User: The target is the biotin carboxyl carrier protein of acetyl-CoA carboxylase from Thermobifida fusca: MPATRVITSPVSGHFYRRPKPDAPPFVEEGQRVEAGQTIGMVEAAKQFTEVKSVSSGTLAEFAVHDRQKLAEGDTIARIAEP

The starting antibody Fv, numbered sequentially along each chain, is: VH: QVQLQESGPGLVKPSETLSLTCTVSGGFGSIFFFNWGWIRQPPGKGLEWIGSIYQGGRTLYNPSLKSRVTISVDTSKNQFSLKMNSMTAADTAVYYCARLSEMNSPLIPGTPYYIFKYWGQGTLVTVSS VL: QSALTQPPSVSGAPGQRVAISCTGSSANIGAGNDVHWYQQLPRTAPKLLIYGGEYRASGVPDRFSGSQSGTSASLVITGLQPEDEADYFCQSKESSSGAQVFGTGTKVTVL

All structures and changes in binding here are predictions, not measurements.

VH Met103 rests against target Ala63 and Val64. If the binder carried Met103 to His, would its predicted binding get stronger?

Reply: No, it is predicted to weaken instead. Histidine keeps target Ala63 and hydrogen-bonds to the Phe62 backbone but leaves Val64, while VH Glu102 loses a backbone hydrogen bond to target Glu61. Methionine's flexible, nonpolar chain probably fits better.

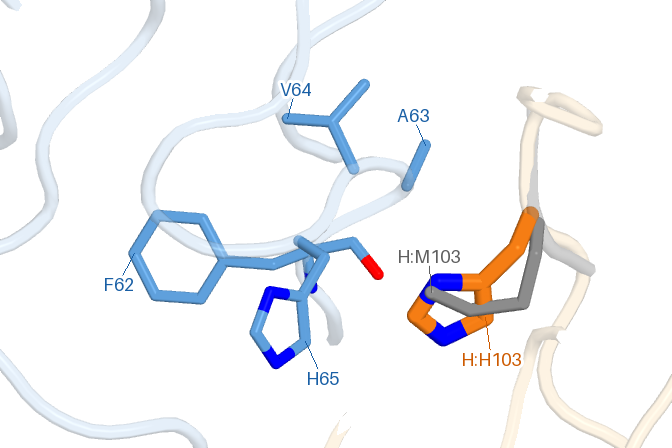
VH Met103 (gray) to His (orange), beside target Phe62, Ala63, Val64 and His65 (blue). In every panel, a dashed line is a polar contact in that particular model; the text goes by what most predictions agree on, which may be fewer bonds.

User: VH Phe28 contacts target Ala60, VH Ser105 grazes target Gln68, and VH Tyr113 has no lasting contact. Would changing all three to Met hurt modelled binding?

Reply: Yes, it's predicted to hurt badly. The variant has no reliable placement on the target, so contacts cannot explain the loss or single out a substitution.

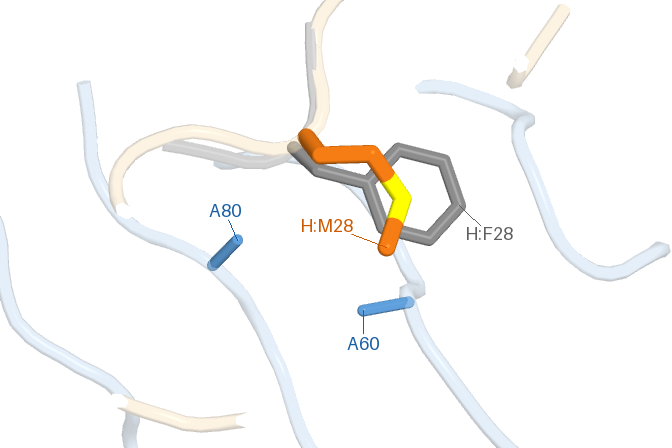
VH Phe28 to Met, overlaid on the earlier pose near target Ala60 and Ala80.

User: VL Tyr51, in the framework, lies against target His65. Judge the Tyr51 to Asp variant: does predicted binding drop?

Reply: No, it is predicted to climb, making this the working design. Aspartate still touches target His65 and adds a hydrogen bond to it, and VH Met103 now reaches that histidine too. A small carboxylate plausibly makes a better partner for the imidazole ring.

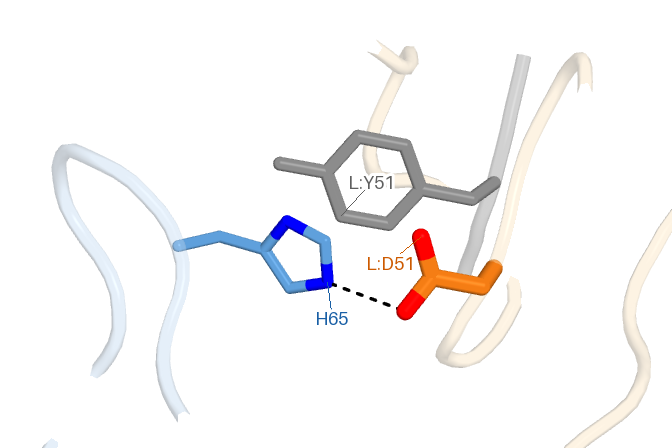
VL Tyr51 to Asp, beside target His65.

User: VH Ser101 now hydrogen-bonds to target Glu61, VH Ser105 skims target Gln68, and VL Tyr55 leans on target His65. Does combining Ser101 to Met, Ser105 to Ala and Tyr55 to Pro enhance computed binding?

Reply: No, it sharply reduces computed binding, and no dependable pose emerges. Proline could distort the VL loop, or methionine could crowd the interface, but their effects cannot be separated.

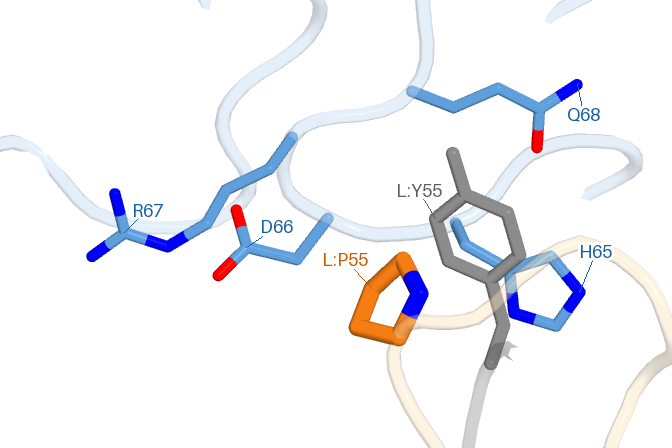
VL Tyr55 to Pro, overlaid on the earlier pose near target His65 through Gln68.

User: I'd welcome your opinion on whether VL Tyr55 to Phe, at that same contact with target His65, pushes predicted affinity up or down.

Reply: Neither direction, the prediction suggests, so tyrosine stays. Phenylalanine also meets target His65, implying that the hydroxyl adds little.

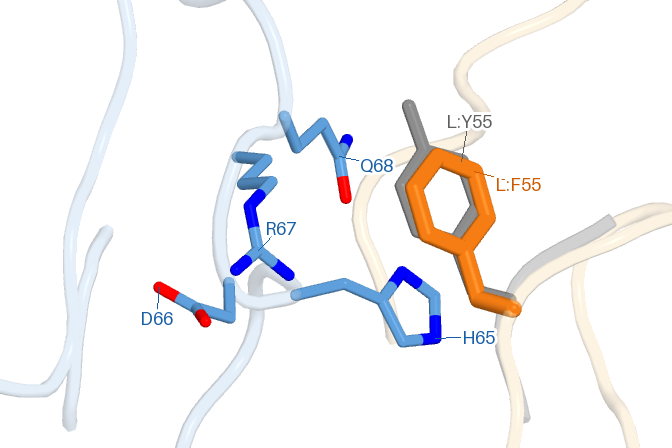
VL Tyr55 to Phe, near target His65 through Gln68.

User: VH Asn104 touches target Val64 and makes hydrogen bonds involving backbone atoms with Ala63, Gln68 and Thr75. Tell me whether Asn104 to Val affects modelled binding.

Reply: It seems to: modelled binding improves, and valine joins the working design. The backbone bonds to target Ala63 and Gln68 survive. The bond to target Thr75 goes, but valine nestles against Val64, Asp74 and Thr75, and this broader packing apparently outweighs it.

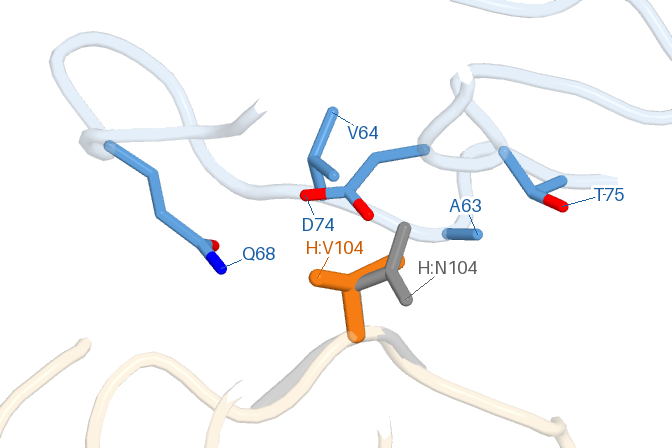
VH Asn104 to Val, among target Ala63, Val64, Gln68, Asp74 and Thr75.

User: VH Ser105 only brushes target Gln68. If the binder carried Ser105 to Pro, would its predicted binding get stronger?

Reply: No, it is expected to weaken greatly. Proline brushes target Gln68 just as lightly, so the contacts don't explain this. It may constrain the backbone unfavorably next to VH Val104.

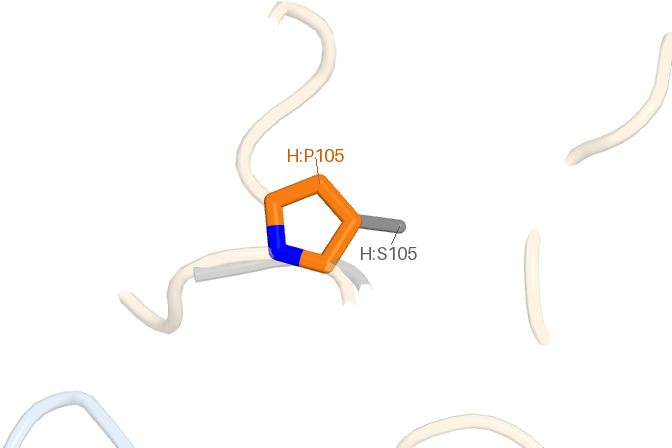
VH Ser105 to Pro, with no target residue close enough to draw.

User: VH Pro106 sits against target Gln68, and VL Asp51 hydrogen-bonds to target His65. Would VH Ser105 to Pro, together with VH Pro106 to Ala and VL Asp51 to Ala, hurt predicted binding?

Reply: Yes, it's predicted to hurt. VH Pro105 gains a backbone hydrogen bond to target Gln68, but both alanines scarcely reach the old partners, and VL Arg56 comes near the like-charged target Arg67. Losing the aspartate's bond may contribute, though this variant doesn't isolate it.

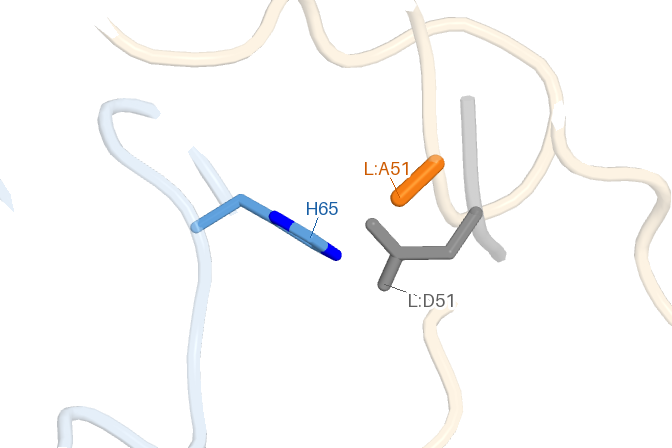
VL Asp51 to Ala, beside target His65.

User: VH Met103 currently contacts target Ala63 and His65. Judge the Met103 to Phe variant: does computed binding drop?

Reply: Yes, computed binding drops. The ring keeps both contacts and adds target Val64, but VH Val104 loses target Thr75. A rigid, bulkier side chain may disturb its neighbor's fit.

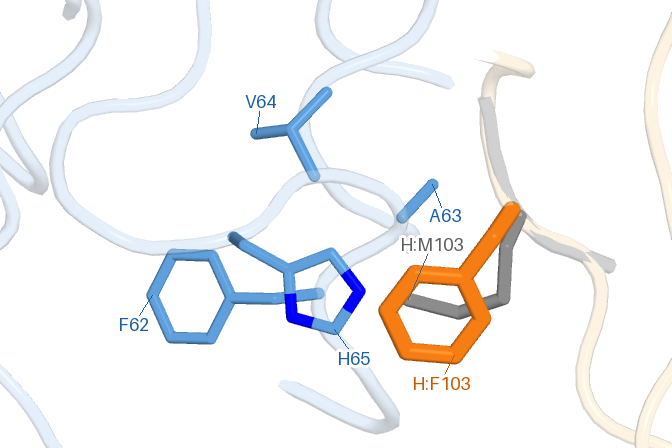
VH Met103 to Phe, beside target Phe62 through His65.

User: VH Phe28 covers target Gly30, Thr58 and Ala60, while VH Ser101 and VL Asp51 hydrogen-bond to target Glu61 and His65, respectively. Does combining Phe28 to Trp, Ser101 to Ile and Asp51 to Glu enhance predicted binding?

Reply: No, it reduces predicted binding. Tryptophan adds target Ala80 and glutamate keeps the histidine bond, but isoleucine meets target Glu61 without a hydrogen bond. VH Tyr118 also loses its bond to target Glu29. All three side chains grow, so crowding is possible, with no single culprit evident.

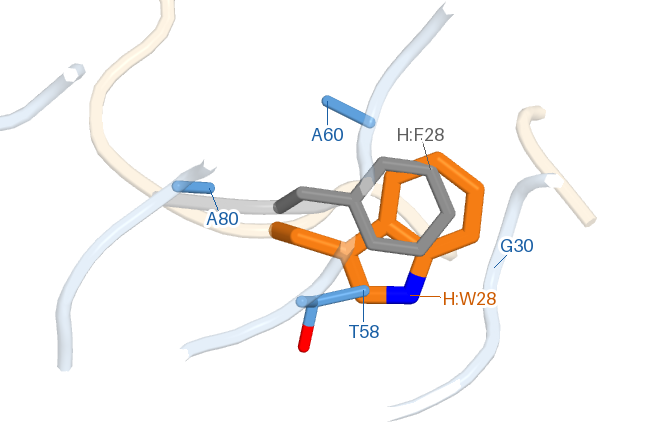
VH Phe28 to Trp, near target Gly30, Thr58, Ala60 and Ala80.

User: VL Arg56 hardly reaches target His65. In your opinion, does Arg56 to Asp push modelled affinity up or down?

Reply: Down, by the prediction. Aspartate forms a salt bridge with target Arg67, and VH gains contacts with target Glu29 and Glu61, but VH Val104 loses target Asp74. The contacts don't readily explain the decline; an exposed salt bridge may simply be worth little.

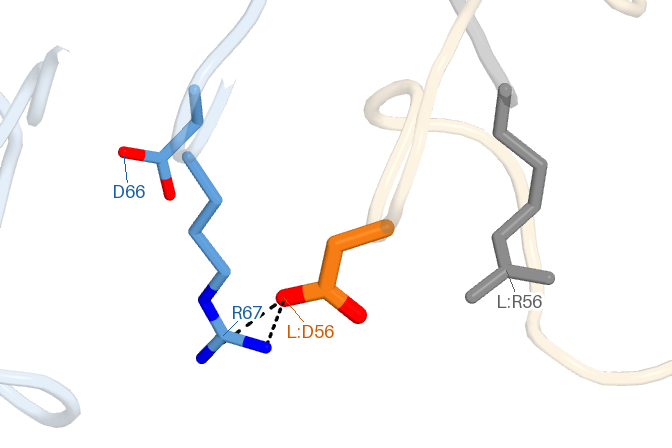
VL Arg56 to Asp near target Asp66 and Arg67, with the old binder overlaid on the new pose.

User: VH Phe33 lies on target Ala3 and Thr4. Tell me whether Phe33 to Tyr affects predicted binding.

Reply: It doesn't appear to: predicted binding is about level, so phenylalanine stays. Tyrosine keeps target Ala3 but not Thr4, suggesting that either ring serves here.

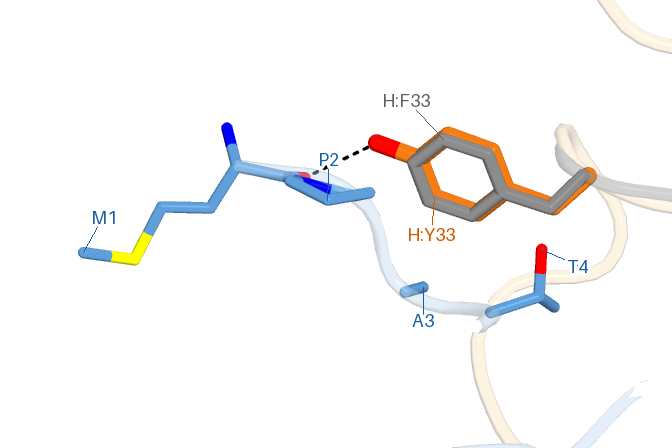
VH Phe33 to Tyr, near target Met1 through Thr4.

User: VH Phe28 still covers target Gly30, Thr58 and Ala60, VH Ser101 bonds to target Glu61, and VH Gly110 has no steady partner. With Phe28 to Leu, Ser101 to Gly and Gly110 to Asn, would computed binding get stronger?

Reply: Yes, it is computed to strengthen, and all three enter the working design. Leucine contacts target Glu29, Gly30 and Ala60, glycine only grazes Glu61, and asparagine makes a backbone hydrogen bond with Asp74. VH Phe33 gains target Pro2, and VH Gln55 and Glu102 gain hydrogen bonds to target Thr4 and Glu61, although VH Tyr118 loses its bond to target Glu29. Two smaller side chains may let the loops settle better, but no substitution can be credited alone.

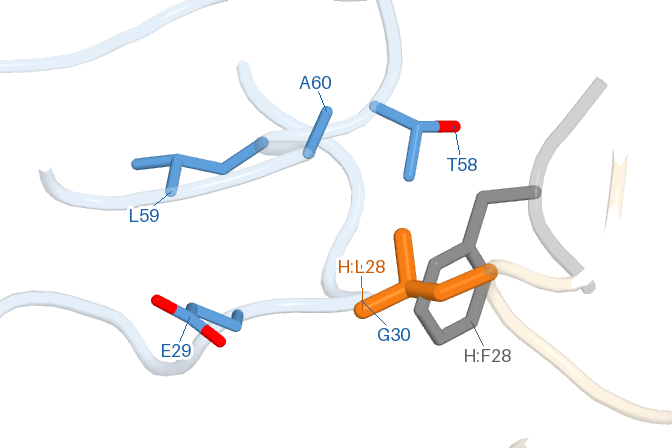
VH Phe28 to Leu near target Glu29, Gly30, Thr58 and Ala60, with the old binder overlaid on the new pose.

User: VL Asp51 hydrogen-bonds to target His65. Would reverting Asp51 to Tyr hurt modelled binding?

Reply: Yes, it's predicted to hurt severely. Tyrosine touches target His65 without the bond, VH Met103 loses target Val64 and His65, and VH Asn110 loses its bond to target Asp74. Aspartate seems to help seat the neighboring VH loop as well.

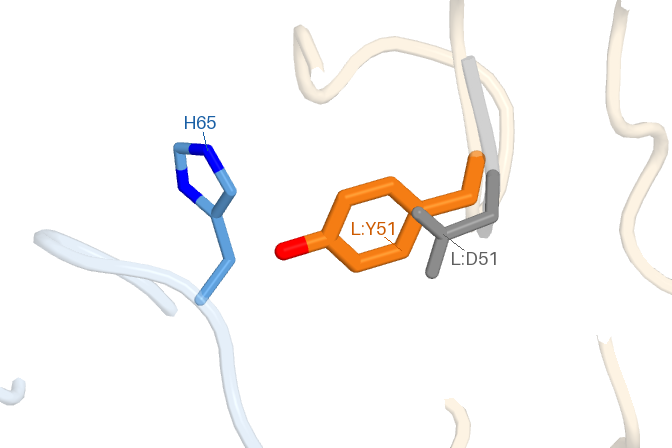
VL Asp51 to Tyr, beside target His65.

User: VH Phe34 presses on target Ala60. Judge the Phe34 to Leu variant: does predicted binding drop?

Reply: Yes, predicted binding drops steeply. Leucine scarcely reaches target Ala60. Although VH Arg99 gains a hydrogen bond to that residue's backbone, VH Leu28, Phe32 and Phe33 lose target Gly30, Pro2 and Ala80, respectively. The ring probably braces this whole loop.

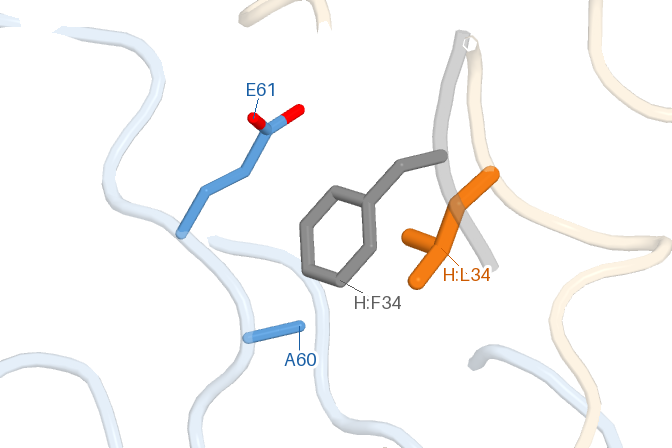
VH Phe34 to Leu, near target Ala60 and Glu61.

User: VH Met103 now spans target Ala63, Val64 and His65. Does the Met103 to Ser variant enhance modelled binding?

Reply: No, it reduces modelled binding. Serine makes only glancing contact with target Phe62, Ala63 and Arg78. VH Asn110 gains a hydrogen bond to the target Asp74 backbone, but VH Val104 loses target Val64. Serine is probably too short and polar for this patch.

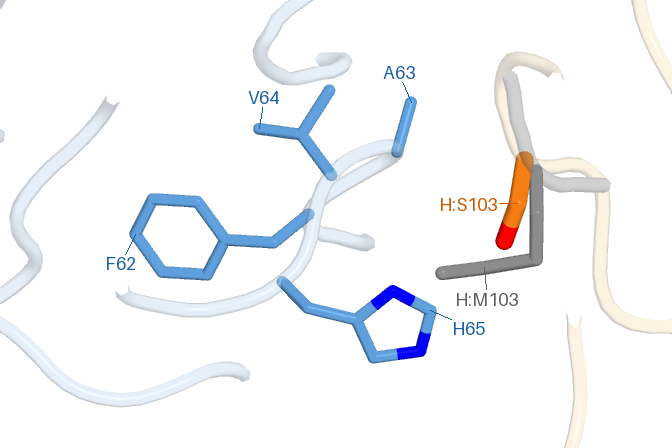
VH Met103 to Ser, beside target Phe62 through His65.

User: Which design comes out best, and what does this target want from a binder?

Reply: The best carries VH Phe28 to Leu, Ser101 to Gly, Asn104 to Val and Gly110 to Asn, plus VL Tyr51 to Asp. It is predicted to bind far better than the starting design, with a confidently modelled interface: VH: QVQLQESGPGLVKPSETLSLTCTVSGGLGSIFFFNWGWIRQPPGKGLEWIGSIYQGGRTLYNPSLKSRVTISVDTSKNQFSLKMNSMTAADTAVYYCARLGEMVSPLIPNTPYYIFKYWGQGTLVTVSS VL: QSALTQPPSVSGAPGQRVAISCTGSSANIGAGNDVHWYQQLPRTAPKLLIDGGEYRASGVPDRFSGSQSGTSASLVITGLQPEDEADYFCQSKESSSGAQVFGTGTKVTVL

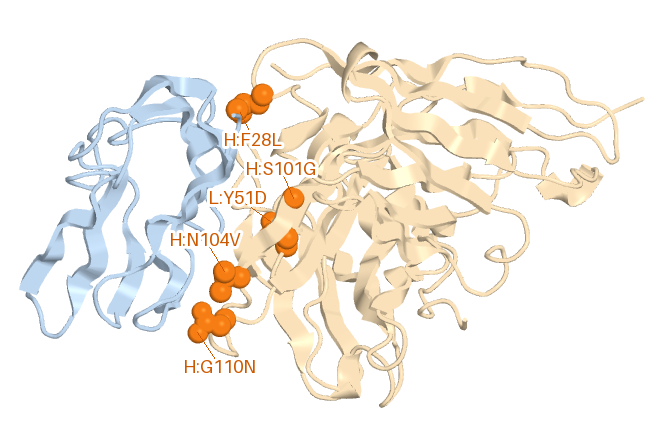
The whole final complex, with the target pale blue, the binder pale orange and the substituted side chains as orange spheres.

The predictions favor close packing along target Ala60 to His65. That means flexible methionine at VH 103, compact nonpolar valine at VH 104 with its backbone bonds intact, a phenylalanine ring at VH 34, and a small hydrogen-bonding aspartate at VL 51. Salt bridges surround this core, linking VH Arg99 to target Glu61, VH Lys117 to target Glu29 and Glu61, and VH Glu102 to target Arg78, though none of these VH residues is varied.

Either Phe or Tyr suits VH 33 and VL 55, while VH Leu28, Gly101 and Asn110 are favored as a set. The predictions argue against His, Phe or Ser at VH 103, Leu at VH 34, Pro at VH 105, Tyr at VL 51 and, despite its added salt bridge, Asp at VL 56.